An aspartate, set just after a proline near the start of a helix, was the most distinctive residue of the site studied here. The target was an FtsK gamma domain-containing protein from Actinomycetes, and the binder was a nanobody. Nothing was measured in a lab: every structure and effect was a computed prediction.

Target sequence: MPDLITDDPDLNLAIRLVAEAQLGSPSFLARRMKIPFAAGVHFLDEMERRGIVGPADGSRARDVYVQVCAQCGRVGRRGFKTYPPGDFGGPALTVCASNTACRKRWPKRPDDEAGS

Starting nanobody: QVQLQESGGGLVQPGGSLRLSCSASGSDIIFYKMGWYRQALGKQRELVANISLAGITKYIDSVKGRFTISRDNAKNMVYLQMNSLKPEDTAVYFCNAKPPFPPGGSGPTDYWGQGTQVTVSS

Predicted structure:
């Protein structure tokens, strides 16, 4: 699998937004990230190259091939569970299927890290 | 091709403030990750702060809380507000523009300004 975490914070944000919304749309990214439409297209093209979204299909949103954990932020194709919308009409909640592995990815407090 | 020109450097006493400006021409900065680097005499050039296309900022630890990077895409300008200046901040400060994506071939490298001197006298 291509690396889904990059050293580009804008691309990482774009991937998270697309995965959370399940919406591969340049106008969606442009609005949410406050970037030009052309930059939104560029991020989606990069996501396509990385296997994260499908190809451009006219004005339709691209297929999204990844999910994101609402708890730890992991992006991936597999290893998720989805809880259905609650009785009050909220959206479905997607989290890692393994709670133990998920918790290891939570931000560490300073005293949790090994020394040098 | 983007061309960068810094201004706003000068001599200032410890505890003082300066605002550096970086004027860009030849391309719109909205497509670039922008940054400030500095080089003190006898030292390697180091990152000070950067700001992504979406406005995500990063700072080195020694300037956090004292320096603020910002961008004005409409004016094609990047700024570095430097407060509580210390003698160890003395350096030539360079504006930098990075292509928005990793190079996959013979794409452009980083673009640099010529630098502006900041001197904090003790």
């Amino acid at each position: 699998m291509p690396d889904l975490i990059t050293d580009d914070p804008d691309l990482n944000l774009a991937i998270r937004l697309v995965a959370e919304a399940q919406l591969g749309s340049p106008s969606f990214l442009a609005r949410r990230m406050k970037i030009p439409f052309a930059a939104g297209v560029h991020f989606l093209d990069e996501m396509e190259r990385r296997g994260i979204v499908g190809p451009a299909d006219g004005s339709r949103a691209r297929d999204v091939y990844v999910q994101v954990c609402a708890q730890c932020g992991r992006v991936g194709r597999r290893g998720f569970k989805t809880y259905p919308p609650g009785d009050f009409g909220g959206p479905a909640l997607t989290v890692c299927a393994s709670n133990t592995a998920c918790r290891k990815r939570w931000p560490k407090r300073p005293d949790d890290e090994a020394g040098s | 091709q983007v061309q960068l020109q810094e201004s706003g450097g000068g001599l200032v006493q410890p505890g003082g403030s300066l605002r550096l400006s970086c004027s860009a021409s030849g391309s719109d900065i909205i497509f670039y990750k922008m940054g400030w680097y500095r080089q003190a005499l006898g030292k390697q050039r180091e990152l000070v702060a950067n700001i992504s296309l979406a406005g995500i900022t990063k700072y080195i630890d020694s300037v956090k809380g004292r320096f603020t990077i910002s961008r004005d895409n409409a004016k094609n300008m990047v700024y570095l507000q430097m407060n509580s200046l210390k003698p160890e901040d003395t350096a030539v400060y360079f504006c930098n523009a990075k292509p928005p994506f990793p190079p996959g071939g013979s794409g452009p490298t980083d673009y640099w300004g010529q630098g502006t001197q900041v001197t904090v006298s003790s």

Numbering ran sequentially along each chain, without an antibody scheme. Each mutant was made from and compared with the best design so far, called the parent.

## Mutant 1

The changes p.Phe31Tyr/p.Ile56Asn added polarity to the binding loops CDR1 and CDR2. The starting nanobody had no reliable placement on the target, so its contacts were unknown. The pair was predicted to be unfavorable. The mutant could not be placed either, and neither change could be singled out.

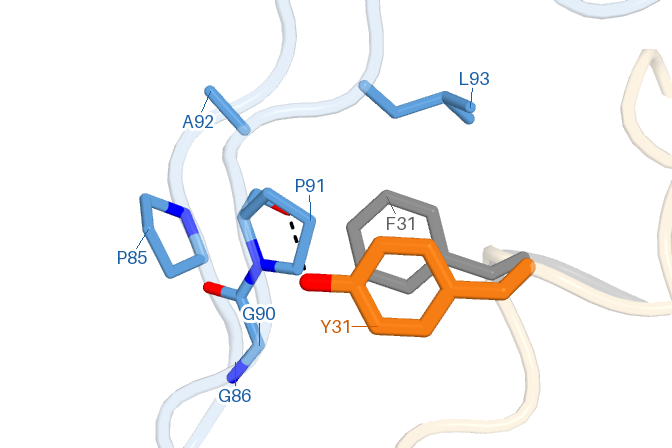
p.Phe31Tyr near target Pro85, Pro91 and Leu93, with the parent laid onto the mutant's pose (old side chain gray, new orange, target blue). Throughout, dashed lines are the polar contacts of just the one model drawn; the discussion ignores those that don't recur across predictions.

## Mutant 2

In CDR3, p.Phe101Ser removed an aromatic ring with no assignable contacts. The expected effect on affinity was detrimental. Placement remained uncertain, leaving no structural explanation.

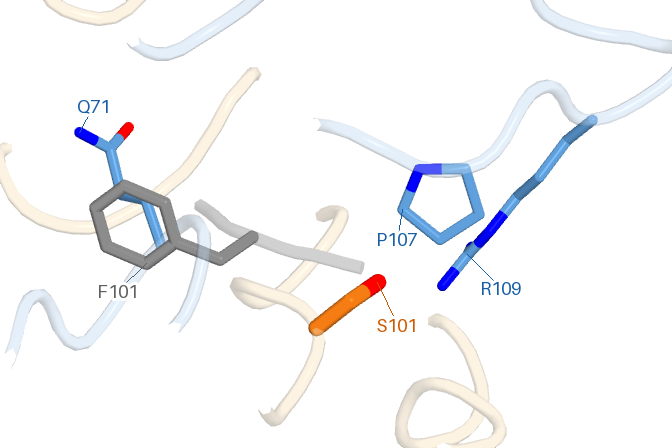
p.Phe101Ser near target Gln71, Pro107 and Arg109, with the parent laid onto the mutant's pose.

## Mutant 3

The change p.Pro99Arg replaced a CDR3 proline whose contacts were likewise unknown. There was reason to expect much stronger binding, and this mutant became the parent. The nanobody now had a defined pose, although its Arg99 made no consistent target contact. Freeing the backbone from proline or adding charge may have reshaped the loop.

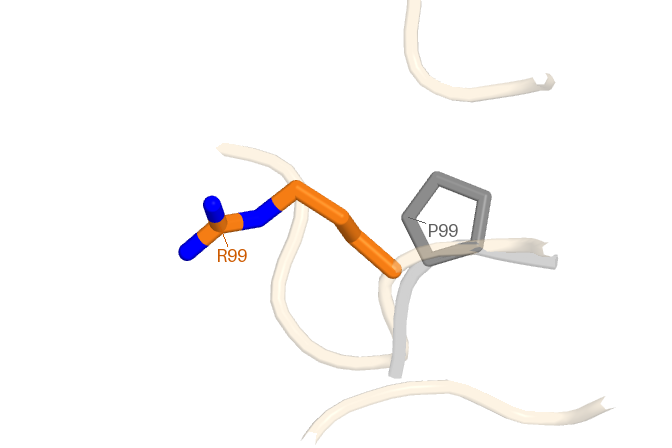
p.Pro99Arg, with no target residue close enough to draw.

## Mutant 4

Next came p.Ser52Thr/p.Gly104Pro. Ser52 in CDR2 had hydrogen-bonded to target Asp10, while Gly104 in CDR3 had no regular partner. Predicted binding deteriorated sharply versus the parent. The defined pose was lost, and this mutant alone could not show which change was responsible.

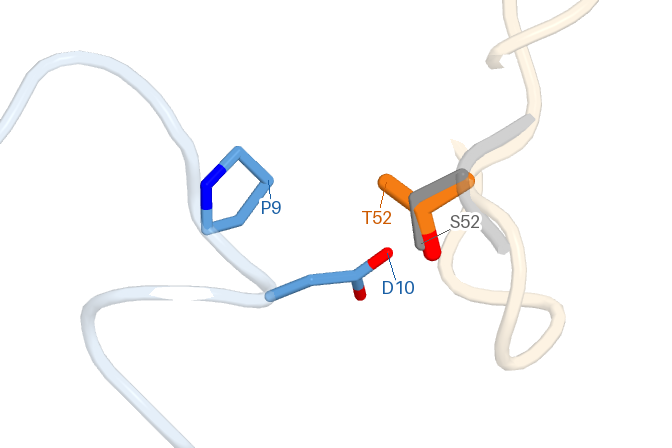
p.Ser52Thr laid onto the parent's pose, beside target Pro9 and Asp10.

## Mutant 5

Here p.Ser52Thr came alone, altering the same partner of target Asp10. The computed binding outcome against the parent was a large loss, again without a reliable pose. Threonine keeps the hydroxyl, so its extra methyl group may have spoiled the hydrogen-bond geometry. This change was enough to account for the previous result.

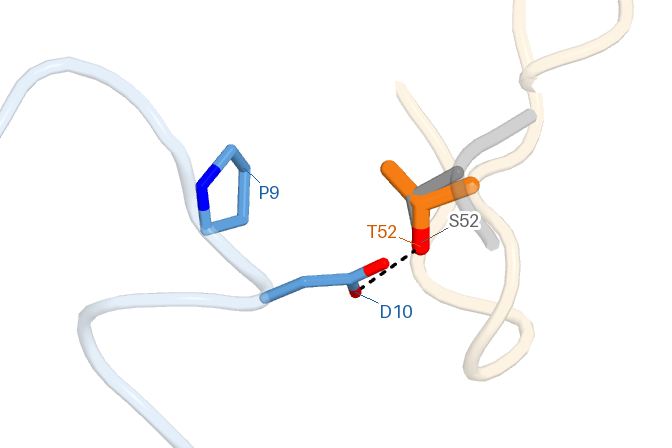
p.Ser52Thr beside target Pro9 and Asp10.

## Mutant 6

The change p.Phe101Tyr added a hydroxyl to a ring that had rested against target His42. It was modelled as unfavorable. Tyr101 hydrogen-bonded to target Asp8 and lay against Asp8, Leu11, Phe43 and Glu46. The hydroxyl may have drawn the ring away from a better seat at His42; new contacts did not guarantee an improvement.

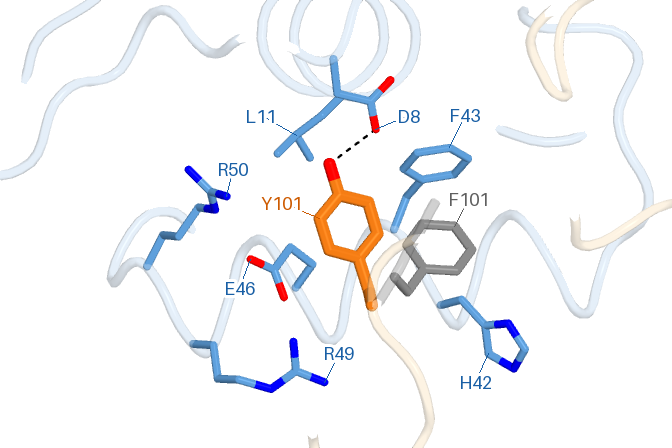
p.Phe101Tyr among target Asp8, Leu11, His42, Phe43 and Glu46.

## Mutant 7

With p.Phe31Val, a small branched side chain replaced a CDR1 ring that had no persistent target contact. The predicted effect on affinity was strongly detrimental, and placement became uncertain. The contacts did not explain this, though the ring may have supported the loop's shape.

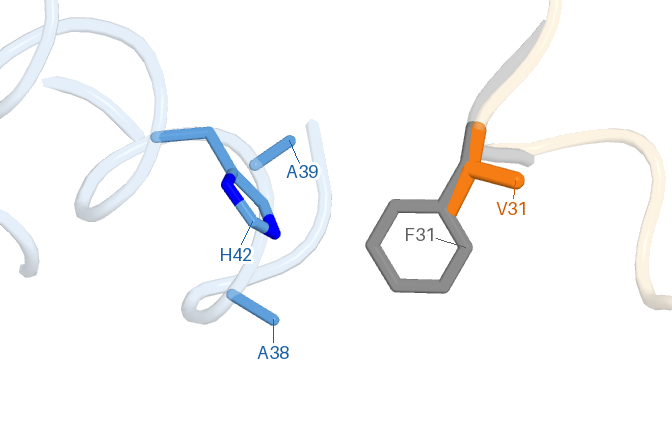
p.Phe31Val laid onto the parent's pose, near target Ala38, Ala39 and His42.

## Mutant 8

The changes p.Ile30Ser/p.Pro100Lys altered CDR1 and CDR3. Ile30 had leaned on target Pro36, and Pro100 had no steady partner. There was reason to expect stronger binding, and both changes were carried forward. Ser30 kept the Pro36 contact, while Lys100 just grazed target Asp8. A smaller residue at 30 or a positive charge near that aspartate could have helped, but neither was tested alone.

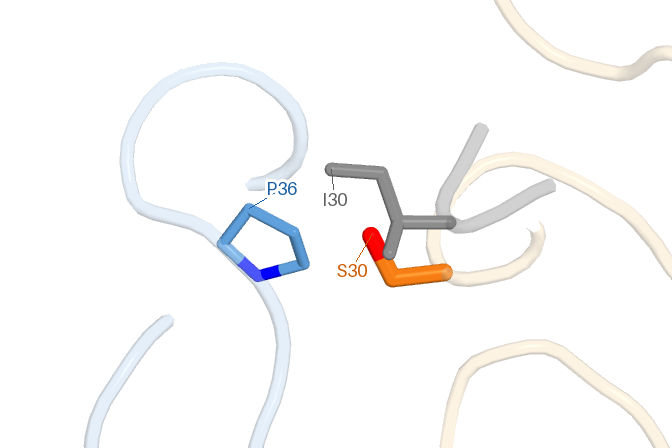
p.Ile30Ser beside target Pro36.

## Mutant 9

The change p.Leu53Arg replaced a CDR2 residue whose backbone had hydrogen-bonded to target Asp10. Modelled binding fell far below the parent's, and no dependable pose remained. Even a backbone bond needs a side chain that fits, and a long, charged arginine probably suited the nearby nonpolar surface poorly.

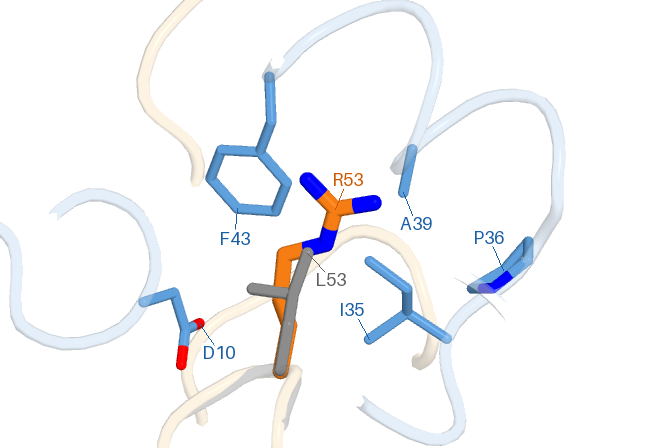
p.Leu53Arg laid onto the parent's pose, near target Asp10, Ile35, Pro36, Ala39 and Phe43.

## Mutant 10

In p.Ala54Gly, CDR2 lost a methyl group. Ala54 had touched target Met33 and bonded to Asp10 through its backbone. Relative to the parent, the predicted binding outcome was a large loss. Gly54 kept the hydrogen bond but not the Met33 contact, suggesting that the methyl supplied useful packing or restrained the loop.

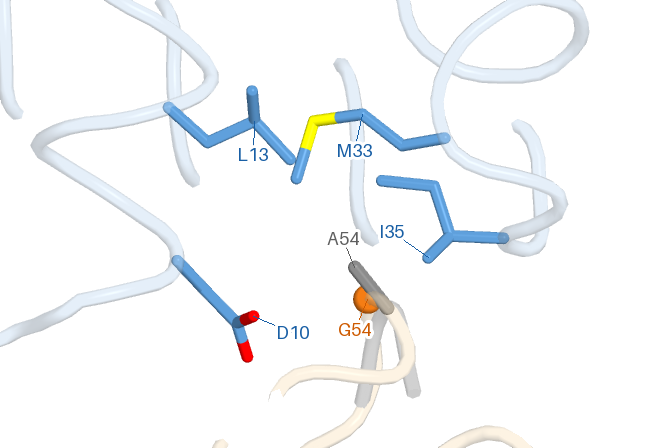
p.Ala54Gly among target Asp10, Leu13, Met33 and Ile35.

## Mutant 11

The change p.Phe101Ser recurred, now in a parent whose ring lay against target His42 and Phe43. It was computed to be unfavorable. Ser101 held no lasting target contact, probably being too short to reach that aromatic patch.

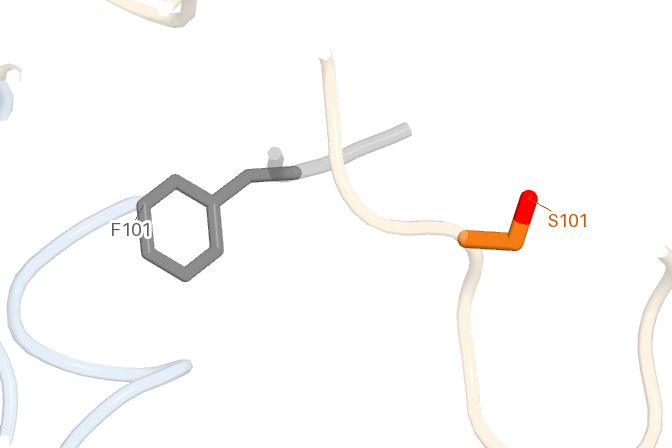
p.Phe101Ser, with the parent laid onto the mutant's pose and no target residue close enough to draw.

## Mutant 12

With p.Ala54Tyr, a large ring replaced the methyl that had met target Met33, beside the backbone bond to Asp10. The expected effect on affinity was severely detrimental. The nanobody could no longer be placed reliably. Together with the glycine result, this suggested a space that fitted a methyl and little more.

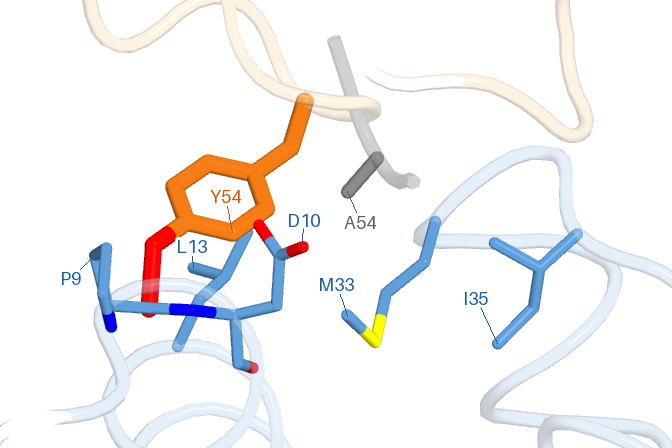
p.Ala54Tyr among target Pro9, Asp10, Leu13, Met33 and Ile35.

## Mutant 13

This mutant combined p.Phe31Leu/p.Ser52Pro. In the current parent, Phe31 covered target Pro36, Ala38 and Ala39, and Ser52 bonded to target Asp10. There was reason to expect much weaker binding, and the pose became unresolved. Proline lacks serine's hydroxyl, a plausible cause, but losing the ring could also have contributed.

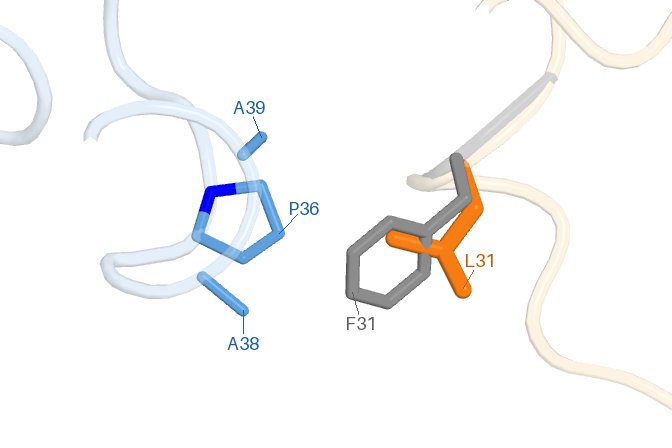
p.Phe31Leu laid onto the parent's pose, near target Pro36, Ala38 and Ala39.

## Mutant 14

The change p.Ala54Arg put a positive charge where alanine had contacted target Asp10 and Met33. Predicted binding deteriorated steeply versus the parent, with no trustworthy placement. Bulk apparently outweighed any attraction to the aspartate, again pointing to a tight fit.

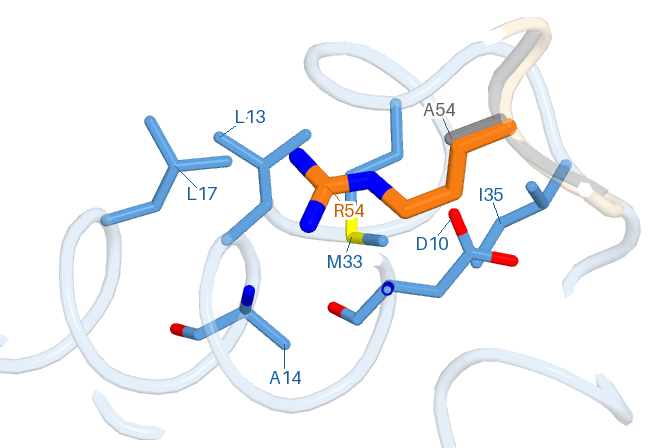
p.Ala54Arg laid onto the parent's pose, near target Asp10, Leu13, Met33 and Ile35.

## Mutant 15

In p.Phe31Asn, a polar amide replaced the ring lying over target Pro36, Ala38 and Ala39. The modelled binding outcome against the parent was a loss. Asn31 only brushed Pro36 and was probably too small and polar to stand in for the ring.

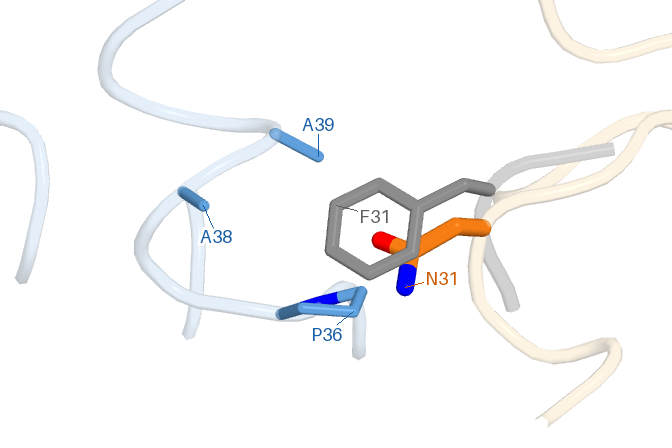
p.Phe31Asn beside target Pro36, Ala38 and Ala39.

## Mutant 16

The changes p.Asp28Ser/p.Lys100Pro replaced a CDR1 aspartate with no regular target partner and the lysine that had grazed target Asp8. The pair was predicted to have essentially no effect, and the parent stayed. Neither new residue engaged the target consistently, and binder Phe101 lost contact with target Phe43. This hinted that Ser30 mattered more than Lys100 in mutant 8, although the change at 28 clouded the comparison.

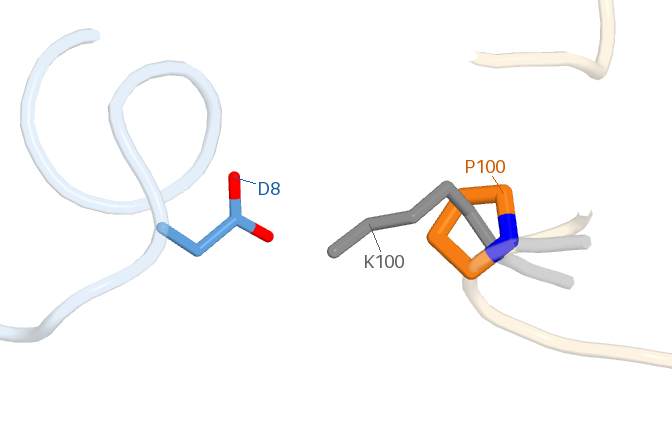
p.Lys100Pro near target Asp8.

## Mutant 17

Here p.Gly104Pro came alone, at a CDR3 position with no stable target contact. The expected effect on affinity was beneficial, and the change was kept. Pro104 gained no steady partner itself, but binder Lys100 now rested against target Phe43. Proline may have stiffened the loop in a useful shape, a benefit that p.Ser52Thr could have masked in mutant 4.

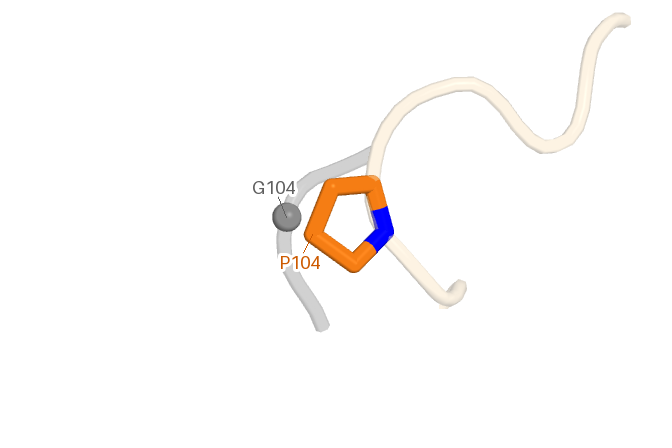
p.Gly104Pro, with no target residue close enough to draw.

## The resulting design

Mutant 17 was the best overall, carrying p.Ile30Ser/p.Pro99Arg/p.Pro100Lys/p.Gly104Pro. It was predicted to bind far better than the start, with moderate confidence in its interface.

Final sequence: QVQLQESGGGLVQPGGSLRLSCSASGSDISFYKMGWYRQALGKQRELVANISLAGITKYIDSVKGRFTISRDNAKNMVYLQMNSLKPEDTAVYFCNAKRKFPPPGSGPTDYWGQGTQVTVSS

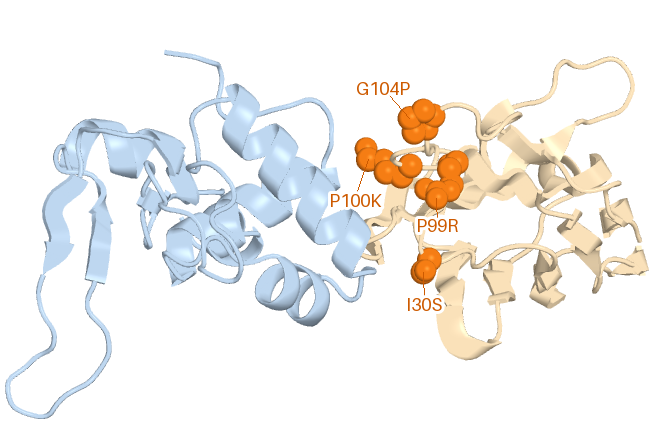
The final complex, with the target pale blue, the binder pale orange and side chains that differ from the start as orange spheres.

## What the predictions favored

The predictions favored a closely fitted CDR2 around target Asp10, which hydrogen-bonded to binder Ser52 and the backbones of Leu53 and Ala54. Ala54 also met target Met33, while Ile56, never changed alone, lay against target Pro9 and Leu13.

Two binder phenylalanines were preferred alongside this anchor: Phe31 on target Pro36 and Ala38, and Phe101 on target Ala39, His42 and Phe43. Binder Ser30 also touched Pro36. Binder Lys100 formed a salt bridge with target Asp8 and contacted Phe43, though its own benefit was unproven. Arginine at binder position 99 and proline at 104 were favored without steady target contacts, probably through loop shape.

In the binder, the predictions argued against threonine at 52, arginine at 53, shrinking or enlarging Ala54, trading either phenylalanine for a small side chain, and adding a hydroxyl to Phe101.